Q: A histidine on a strand, with two arginines nearby, marks this site on bacterial fructose PTS transporter subunit IIA. The target's sequence is: MDTIINEQLIALDVALADKAAVIAQVAALLDAAGRLSDPARYIEDVYEREAMVPTGIGNLIAIPHARSAGVAHSGLVYLRLAAPVAWNEDEQARLVFGIAVPEENTDNLHLKILSSVAKKLLDDKIRQLLEESSAKQAILDALLA

The starting antibody Fv is: VH: QVQLVQSGAEVKKPGSSVKVSCKASGGSSNKFLISWVRQAPGQGLEWMGWIINFFGETNYAQKFQGRVIITADESSNTAYMELNSLKSEDTAVYYCAKIDPDKKKTPDGGNYNPFDIWGQGTMVTVSS VL: DIVLTQTPLSLPVSLGDQASISCRSSQSVKNFFGQDNLHWYLQKPGQSPKLLIYKANFKQSGVPDRFSGSGSGTDFTLKISRVEAEDLGVYFCSQVSRKGIYTFGAGTKLELK

Computed backbone of the complex, before any changes:
């Protein structure tokens, strides 16, 4: 059974210059994992969503996401940056959760994924693991628990 | 181009609920952000919350958390604001307003923006 | 929560006067780019509010040149160089916080003497 996240969708301590590079990296991870049918369309739809209100939620966390015709299979990326980047006018991001869901989305799957990530981030031990661990499997296990 | 048209005035009893609609027309997109702002008679403006239509994502002012439910119907381009457990101090004109997203397709475009298109307002009177 | 304090609450004028309206925030409204997230609306009698000035000093499309915004950080001013009859109404300043929370000042009523 396909899962929304696996080790291929986790990247740790990546050095990226800005928000554009981060969104491109999220798309690249999703595409390499077979989740996108049109990476350029997914990126465009992420920008469209970002333009409405930012996805930075404080504590150096950002959740770029889209419900997009460029998505073949749902996916969740965890991307930890080596250093924070500017995300919106008032926020920086270091812990990035990228979400992709198909446009035919009868169950509001993006909201379910957002809620699940938010719940995990309330647990201080999970936050510390996400911030500090070098073990992709440990991170994956914590996100799936 | 885009116009926001709200449902008509309502008179309500304390303890009841009201659901105000806001239909967006004249645009080509079903993806928009609608905010709700109220104004009691002779008073200032008070932000209640917003919804992103296509995504169903919401944000509420703390004062209204638990009493307000903002929803949207994607197929009709209509947003709704439901306010429960009405009291006399909820007597106000309720506005919907569109946040004009900076429609740049660049990563630096995501900002919180002011409200540039407003509905005509819906008077809700709460009296016994 | 950021509190916006407008002064005066009522500003009586004659047509042709210069008018000046103050908005002071309890905290800086600057973003990381050095821009001030402070906006001005005009609500004419019986009408919905209308955006006038955004980011402290940028005029919305269609706003006459007699309107200008200034200020930085916590202290902001809206000026009308020569008041016309269509300028009468209530002026609100507004800000949006880092968490996307909007607040408004109490308003300044611009009215004829």
């Amino acid at each position: 059974m396909d899962t929304i996240i696996n080790e291929q969708l986790i990247a740790l301590d990546v050095a990226l210059a800005d928000k554009a590079a981060v969104i491109a990296q999220v798309a690249a991870l999703l595409d390499a994992a077979g989740r996108l049918s049109d990476p350029a369309r997914y990126i465009e739809d992420v920008y469209e969503r970002e333009a409405m209100v930012p996805t930075g939620i404080g504590n150096l966390i950002a959740i770029p996401h889209a419900r997009s015709a460029g998505v073949a299979h749902s996916g969740l990326v965890y991307l930890r940056l080596a250093a924070p980047v500017a995300w919106n006018e008032d926020e920086q991001a270091r812990l990035v959760f990228g979400i992709a869901v198909p446009e035919e989305n009868t169950d509001n799957l993006h909201l379910k994924i957002l809620s699940s990530v938010a719940k995990k981030l309330l647990d201080d031990k999970i936050r510390q693991l996400l911030e500090e661990s070098s073990a992709k499997q440990a991170i994956l296990d914590a996100l799936l628990a | 181009q885009v116009q926001l048209v709200q449902s008509g005035a309502e008179v309500k009893k304390p303890g009841s609920s009201v659901k105000v609609s806001c239909k967006a027309s004249g645009g080509s997109s079903n993806k928009f952000l609608i905010s709700w702002v109220r104004q009691a008679p002779g008073q200032g403006l008070e932000w209640m919350g917003w919804i992103i239509n296509f995504f169903g994502e919401t944000n509420y002012a703390q004062k209204f958390q638990g009493r307000v439910i903002i929803t949207a119907d994607e197929s009709s381009n209509t947003a709704y604001m439901e306010l429960n457990s009405l009291k006399s101090e909820d007597t106000a004109v309720y506005y919907c307003a569109k946040i004009d997203p900076d429609k740049k397709k660049t990563p630096d475009g995501g900002n919180y923006n002011p409200f540039d298109i407003w509905g005509q307002g819906t008077m809700v009177t709460v009296s016994s | 929560d950021i509190v916006l304090t407008q002064t005066p609450l009522s500003l009586p004028v004659s047509l042709g006067d210069q008018a000046s309206i103050s908005c002071r925030s309890s905290q800086s409204v600057k973003n990381f780019f050095g821009q001030d997230n402070l906006h001005w609306y005009l609500q004419k009698p019986g009408q919905s509010p209308k955006l006038l000035i955004y980011k402290a000093n940028f005029k919305q499309s269609g706003v006459p040149d007699r309107f200008s915004g200034s200020g930085s950080g916590t202290d902001f001013t809206l000026k009308i160089s020569r008041v016309e009859a269509e300028d009468l109404g209530v002026y609100f300043c507004s800000q949006v916080s880092r968490k996307g929370i909007y607040t408004f000042g109490a308003g300044t009523k611009l009215e004829l003497k």

How do they meet?

A: That histidine, His65, faces CDR-H2, as do Arg49 and Arg67. CDR-H3 lies against the loop at Val53 and Pro54, and the light chain gathers around Glu89 on another loop. Unprefixed residues are the target's; H: and L: mark the heavy and light chains, each numbered sequentially. All structures and binding effects here are computed and would need confirming by experiment.

Q: Which way does binding move with H:F55W/H:G56P/L:N31Y?

A: Sharply downward, by prediction. In CDR-H2, H:Trp55 leaves Arg49 to spread over the His65 strand, Ile99 and Val101, while H:Pro56 meets His110. In CDR-L1, L:Tyr31 still touches Glu89 but lacks the asparagine's hydrogen bond. Lost polar contact or a stiffened loop may outweigh the added packing, though the edits cannot be separated.

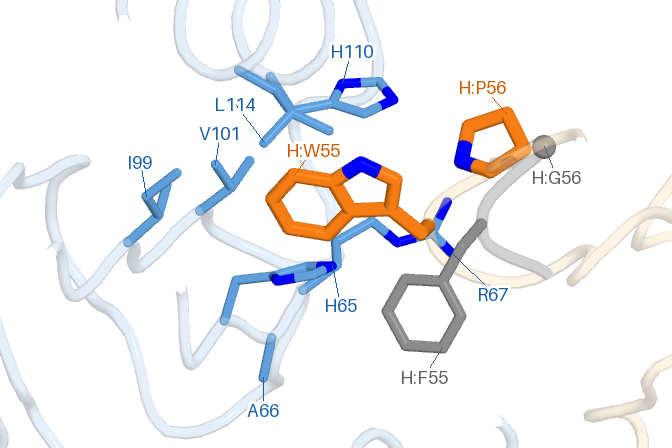
H:F55W/H:G56P near His65, Arg67 and His110, with old side chains gray, new ones orange and target residues blue. The close-ups each come from a single predicted structure, whose polar contacts are dashed; some don't hold up in repeat predictions, and the text doesn't count them.

Q: Could H:W50M/H:P107Q/H:G109Y cost the binder some grip?

A: Yes, the predicted grip loosens greatly, and no reliable pose emerges. Beforehand, H:Trp50 in CDR-H2 rests on Val53, while in CDR-H3 H:Pro107 rests on Tyr47 and H:Gly109 grazes Ala51. Losing the tryptophan's broad hydrophobic face is one possible cause.

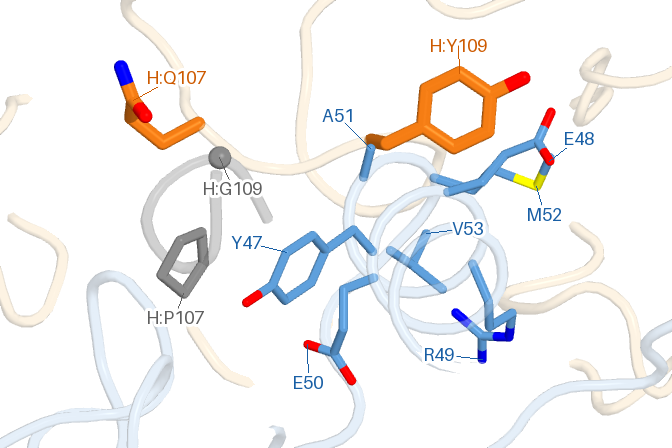
H:P107Q/H:G109Y laid onto the earlier pose, beside Tyr47, Ala51 and Val53.

Q: What's the verdict on H:F54Q/H:F55S/H:E57Q?

A: Unfavorable: much weaker predicted binding, with no dependable placement. These CDR-H2 edits remove the rings lying against Arg67, Arg49 and His110, along with the charge that pairs H:Glu57 with Arg49. Neutral polar side chains probably offer this basic patch too little.

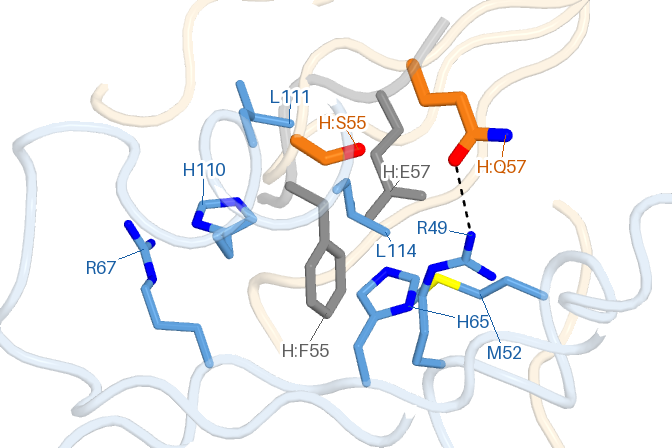
H:F55S/H:E57Q with Arg49, His65, Arg67 and His110.

Q: And the direction for H:L33F/H:F54Y/H:E57I?

A: Modelled binding deteriorates severely, leaving the new contacts uncertain. Originally, H:Leu33 in CDR-H1 skims Met52 and Val53, and H:Phe54 leans on Arg67. Isoleucine can reproduce neither H:Glu57's salt bridge to Arg49 nor its hydrogen bond to His65, so that acid's loss is again a suspect.

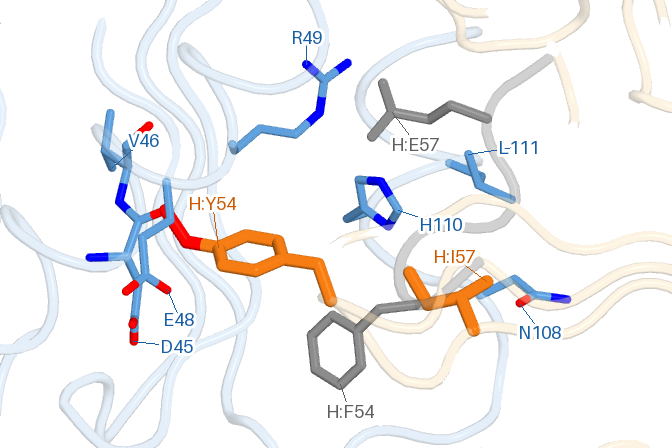
H:F54Y/H:E57I with Asp45, Arg49 and His110.

Q: Could H:G109Y/L:F32S/L:R98Q loosen the hold?

A: No, the predicted hold tightens, and this becomes the current lead. H:Tyr109 gains a backbone hydrogen bond to Lys19. In CDR-L1, L:Ser32 gives up the ring's packing but hydrogen-bonds with Glu89 and Asp90. In CDR-L3, L:Gln98 bonds to Glu89, where the arginine lay against Asp90. This acidic loop seems to suit neutral hydrogen-bond donors, though the credit is shared.

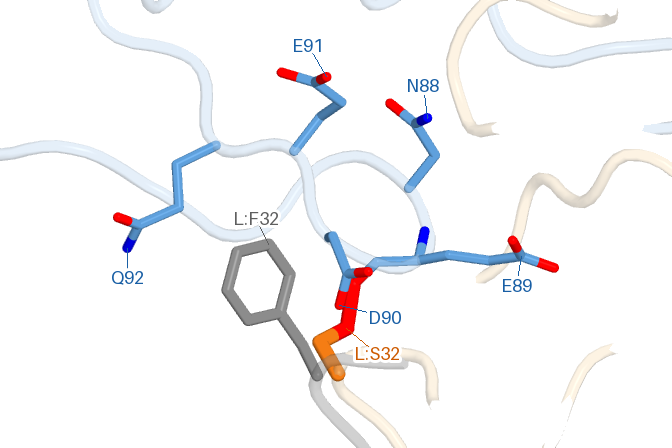
L:F32S beside Glu89, Asp90 and Glu91.

Q: How is H:G110V/H:N111K judged on that background?

A: Favorably: stronger computed binding makes it the current lead. Both CDR-H3 positions previously only brush the target. Now the pose shifts, and H:Val110 pairs its backbone with those of Ala51 and Met52 while packing against Met52. H:Lys111 also bonds to the Met52 backbone and touches Val53, and H:Tyr112 gains a hydrogen bond to Glu89. Satisfying exposed backbone groups at this helix end plausibly outweighs the packing H:Pro107 loses.

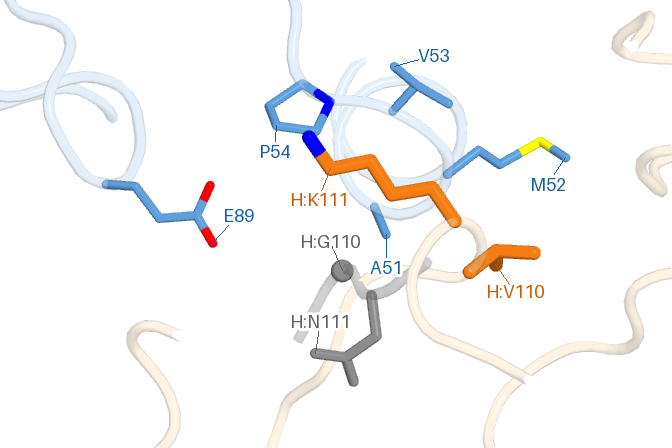
H:G110V/H:N111K near Ala51, Met52 and Val53, with the old binder laid onto the new pose.

Q: Where does H:K31N send binding?

A: Steeply down in the prediction, with no trustworthy pose. H:Lys31 in CDR-H1 lies against Glu48 on the target helix and forms a salt bridge with it. Asparagine is shorter and uncharged, so this lone edit suggests that the lysine's reach and charge matter.

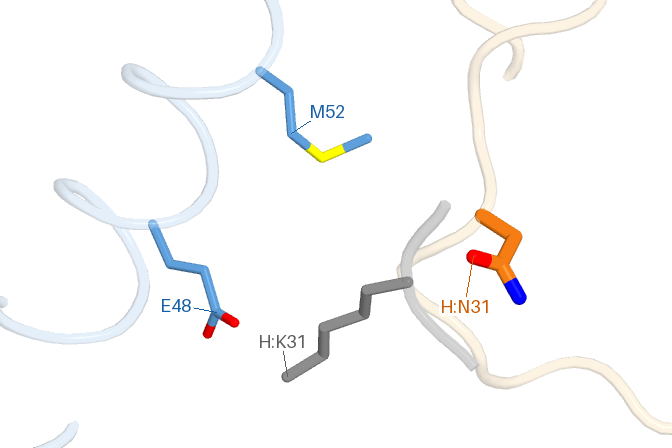
H:K31N with Glu48 and Met52.

Q: Could H:Y109W/H:Y112F cost some grip?

A: Yes, the modelled grip slackens badly. H:Tyr109 covers Ala51 and Pro54, whereas tryptophan hardly reaches Ala51. H:Phe112 lacks the hydroxyl that bonds to Glu89 and settles on Val53. The pose shifts and H:Val110 loses its backbone pairing, so one or both tyrosines may help position CDR-H3.

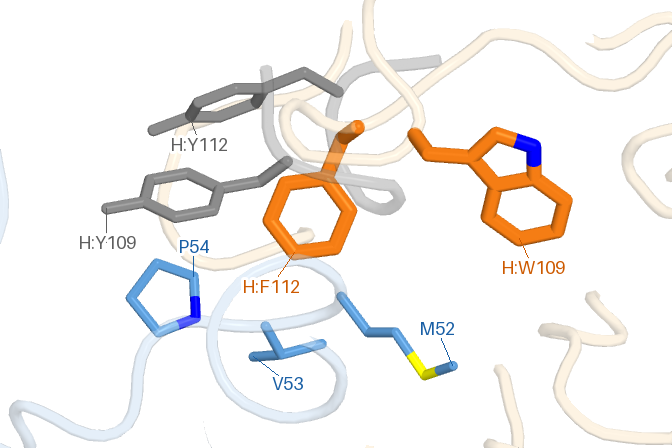
H:Y109W/H:Y112F near Met52, Val53 and Pro54, with the old binder laid onto the new pose.

Q: What's the verdict on H:L33F/H:F54W?

A: Unfavorable: binding is expected to weaken. H:Phe33 packs against Met52 and Val53 more fully than leucine, but H:Ile52 loses those same contacts. H:Trp54 keeps the backbone bond to Arg67 while its packing moves from Arg67 to Met52. The larger rings may simply compete for occupied surface.

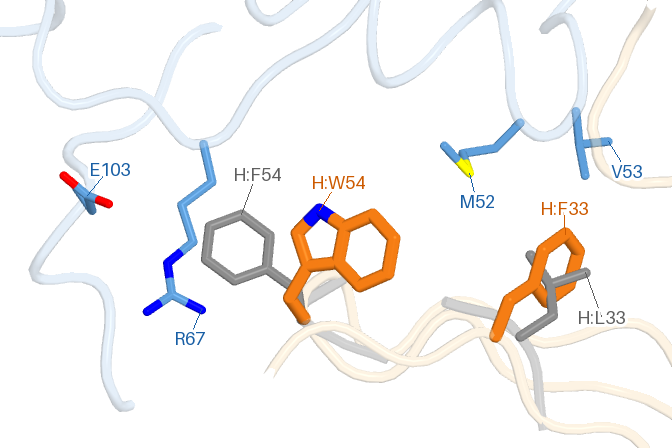
H:L33F/H:F54W with Met52, Val53 and Arg67.

Q: Which direction does H:F55Y take?

A: Upward: predicted binding improves, and this is now the current lead. H:Tyr55 keeps the phenylalanine's Arg49 contact and backbone bond to His110. It adds packing against His65, Ala66, Arg67 and His110, plus a hydrogen bond to the Arg67 backbone. The hydroxyl probably fastens the ring to the strand, through a bond that the first round's tryptophan does not make.

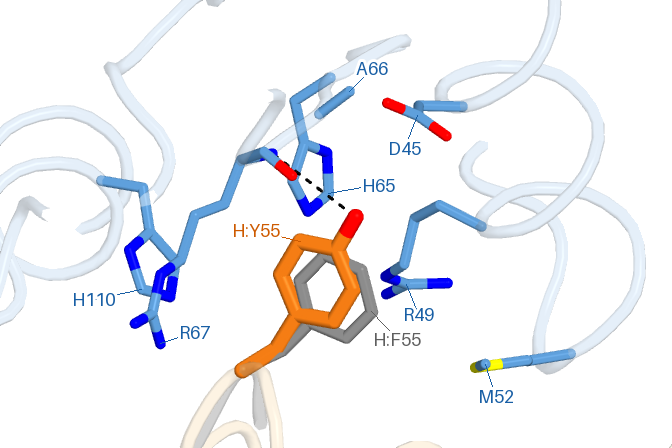
H:F55Y among Arg49, His65, Ala66, Arg67 and His110.

Q: Might H:F32Y/L:K99N loosen the grip?

A: No, the computed grip stays about as before, and neither edit is kept. These CDR-H1 and CDR-L3 positions have no lasting target contact before or after, which fits the result.

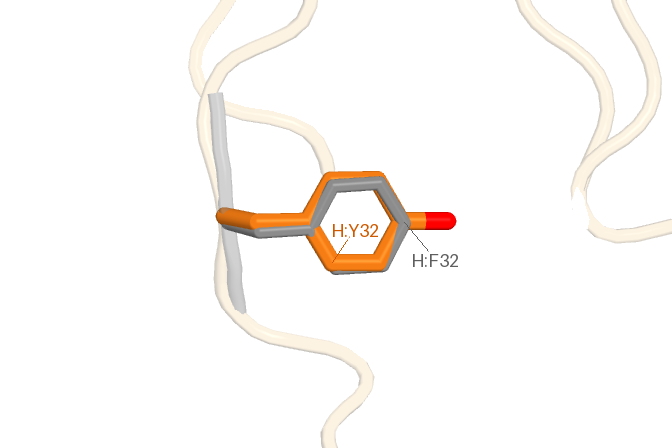
H:F32Y, with no target residue close enough to draw.

Q: How does H:T106R/H:D108G/L:K99N fare?

A: Unfavorably, with weaker predicted binding. Of the old residues, only H:Asp108 even grazes the target, at Ala51, and none of the new ones holds a contact. Yet the pose shifts, and H:Tyr109 comes off Ala51, Pro54 and Glu89. The effect may be indirect, through the shape of CDR-H3.

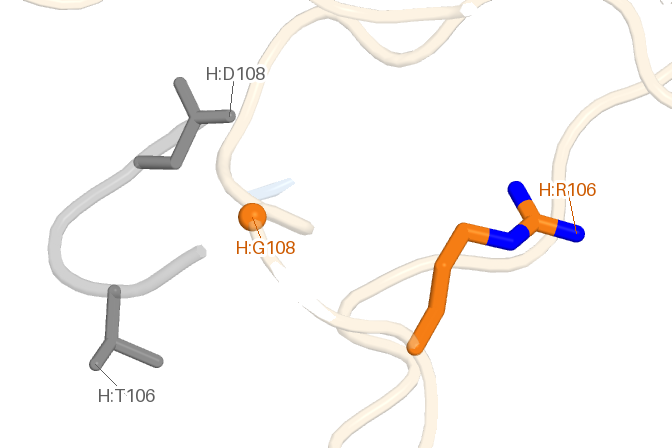
H:T106R/H:D108G, with the old binder laid onto the new pose and no target residue near enough to draw.

Q: Which way does binding go with H:V110R?

A: It declines in the model. Arginine reaches Pro54 but gives up the valine's Met52 packing and backbone bonds to Ala51 and Met52. H:Lys111 loses its backbone bond too. A new salt bridge from H:Lys105 to Glu44 apparently cannot compensate. Compact, branched valine may better hold the backbone in pairing position.

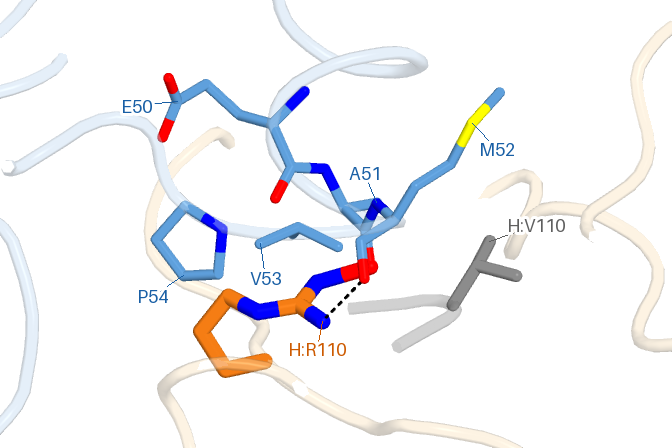
H:V110R near Ala51, Met52 and Pro54, with the old binder laid onto the new pose.

Q: Could H:G56R/H:E57L/H:Y112H cost any hold?

A: Yes, the predicted hold is far weaker, and no pose is convincing. Leucine cannot make H:Glu57's polar links to Arg49 and His65, and H:Arg56 brings bulk and positive charge toward that basic patch, where glycine just brushes Leu111. H:Tyr112's bond to Glu89 is also at risk. Any of these could contribute.

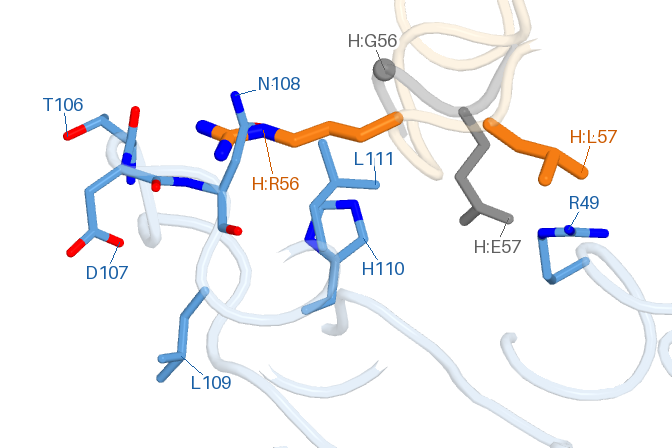
H:G56R/H:E57L laid onto the earlier pose, beside Arg49, His110 and Leu111.

Q: What's the verdict on H:P107G?

A: Unfavorable: computed binding weakens. In the current lead, H:Pro107 has no persistent target contact, and glycine merely skims Tyr47. However, H:Tyr109 leaves Pro54 and Glu89, and H:Val110 loses its bond to Ala51. Proline probably braces CDR-H3 in a way flexible glycine cannot.

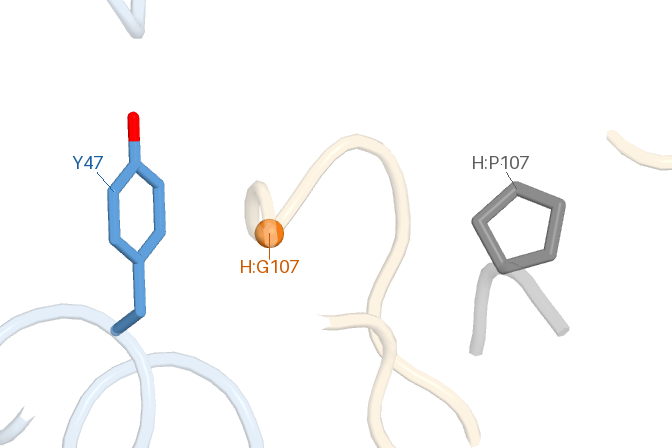
H:P107G near Tyr47, with the old binder laid onto the new pose.

Q: Which design comes out best overall?

A: The one carrying H:F55Y/H:G109Y/H:G110V/H:N111K/L:F32S/L:R98Q. It is predicted to bind far better than the start, with a confidently modelled interface. Its sequence is: VH: QVQLVQSGAEVKKPGSSVKVSCKASGGSSNKFLISWVRQAPGQGLEWMGWIINFYGETNYAQKFQGRVIITADESSNTAYMELNSLKSEDTAVYYCAKIDPDKKKTPDYVKYNPFDIWGQGTMVTVSS VL: DIVLTQTPLSLPVSLGDQASISCRSSQSVKNSFGQDNLHWYLQKPGQSPKLLIYKANFKQSGVPDRFSGSGSGTDFTLKISRVEAEDLGVYFCSQVSQKGIYTFGAGTKLELK

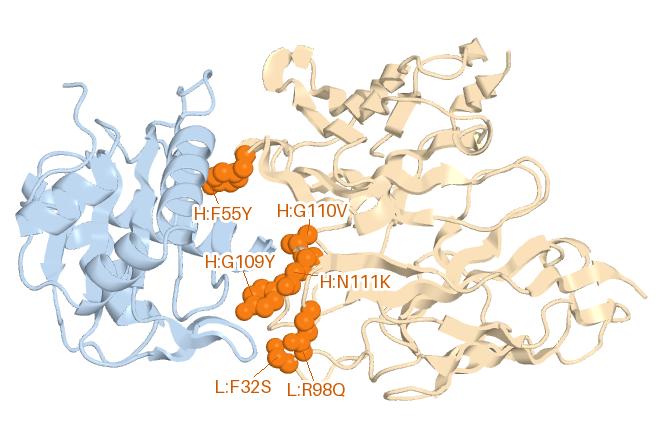
The whole final complex, with the target pale blue, the binder pale orange and side chains that differ from the start as orange spheres.

Q: So what does this target want from a binder?

A: The predictions favor matched charges: H:Lys31 against Glu48, H:Glu57 against Arg49, framework H:Glu74 against Arg67, and H:Lys111 against Glu89. Around the His65 strand they favor moderately sized rings, with H:Phe54 on Arg67 and H:Tyr55 adding a hydrogen bond, while H:Trp50 covers Val53.

At Ala51 and Met52, they favor backbone pairing through H:Val110 and H:Lys111, flanked by H:Tyr109 and probably braced by H:Pro107. Around Glu89, they favor the hydroxyl of H:Tyr112 and the polar L:Ser32 and L:Gln98.

They argue against asparagine in place of H:Lys31, arginine in place of H:Val110, and glycine in place of H:Pro107. Replacing H:Glu57 or putting tryptophan at H:54 or H:55 also accompanies weaker predicted binding, though only ever alongside other edits. Extra bulk seems to help little when it displaces existing hydrogen bonds or packing.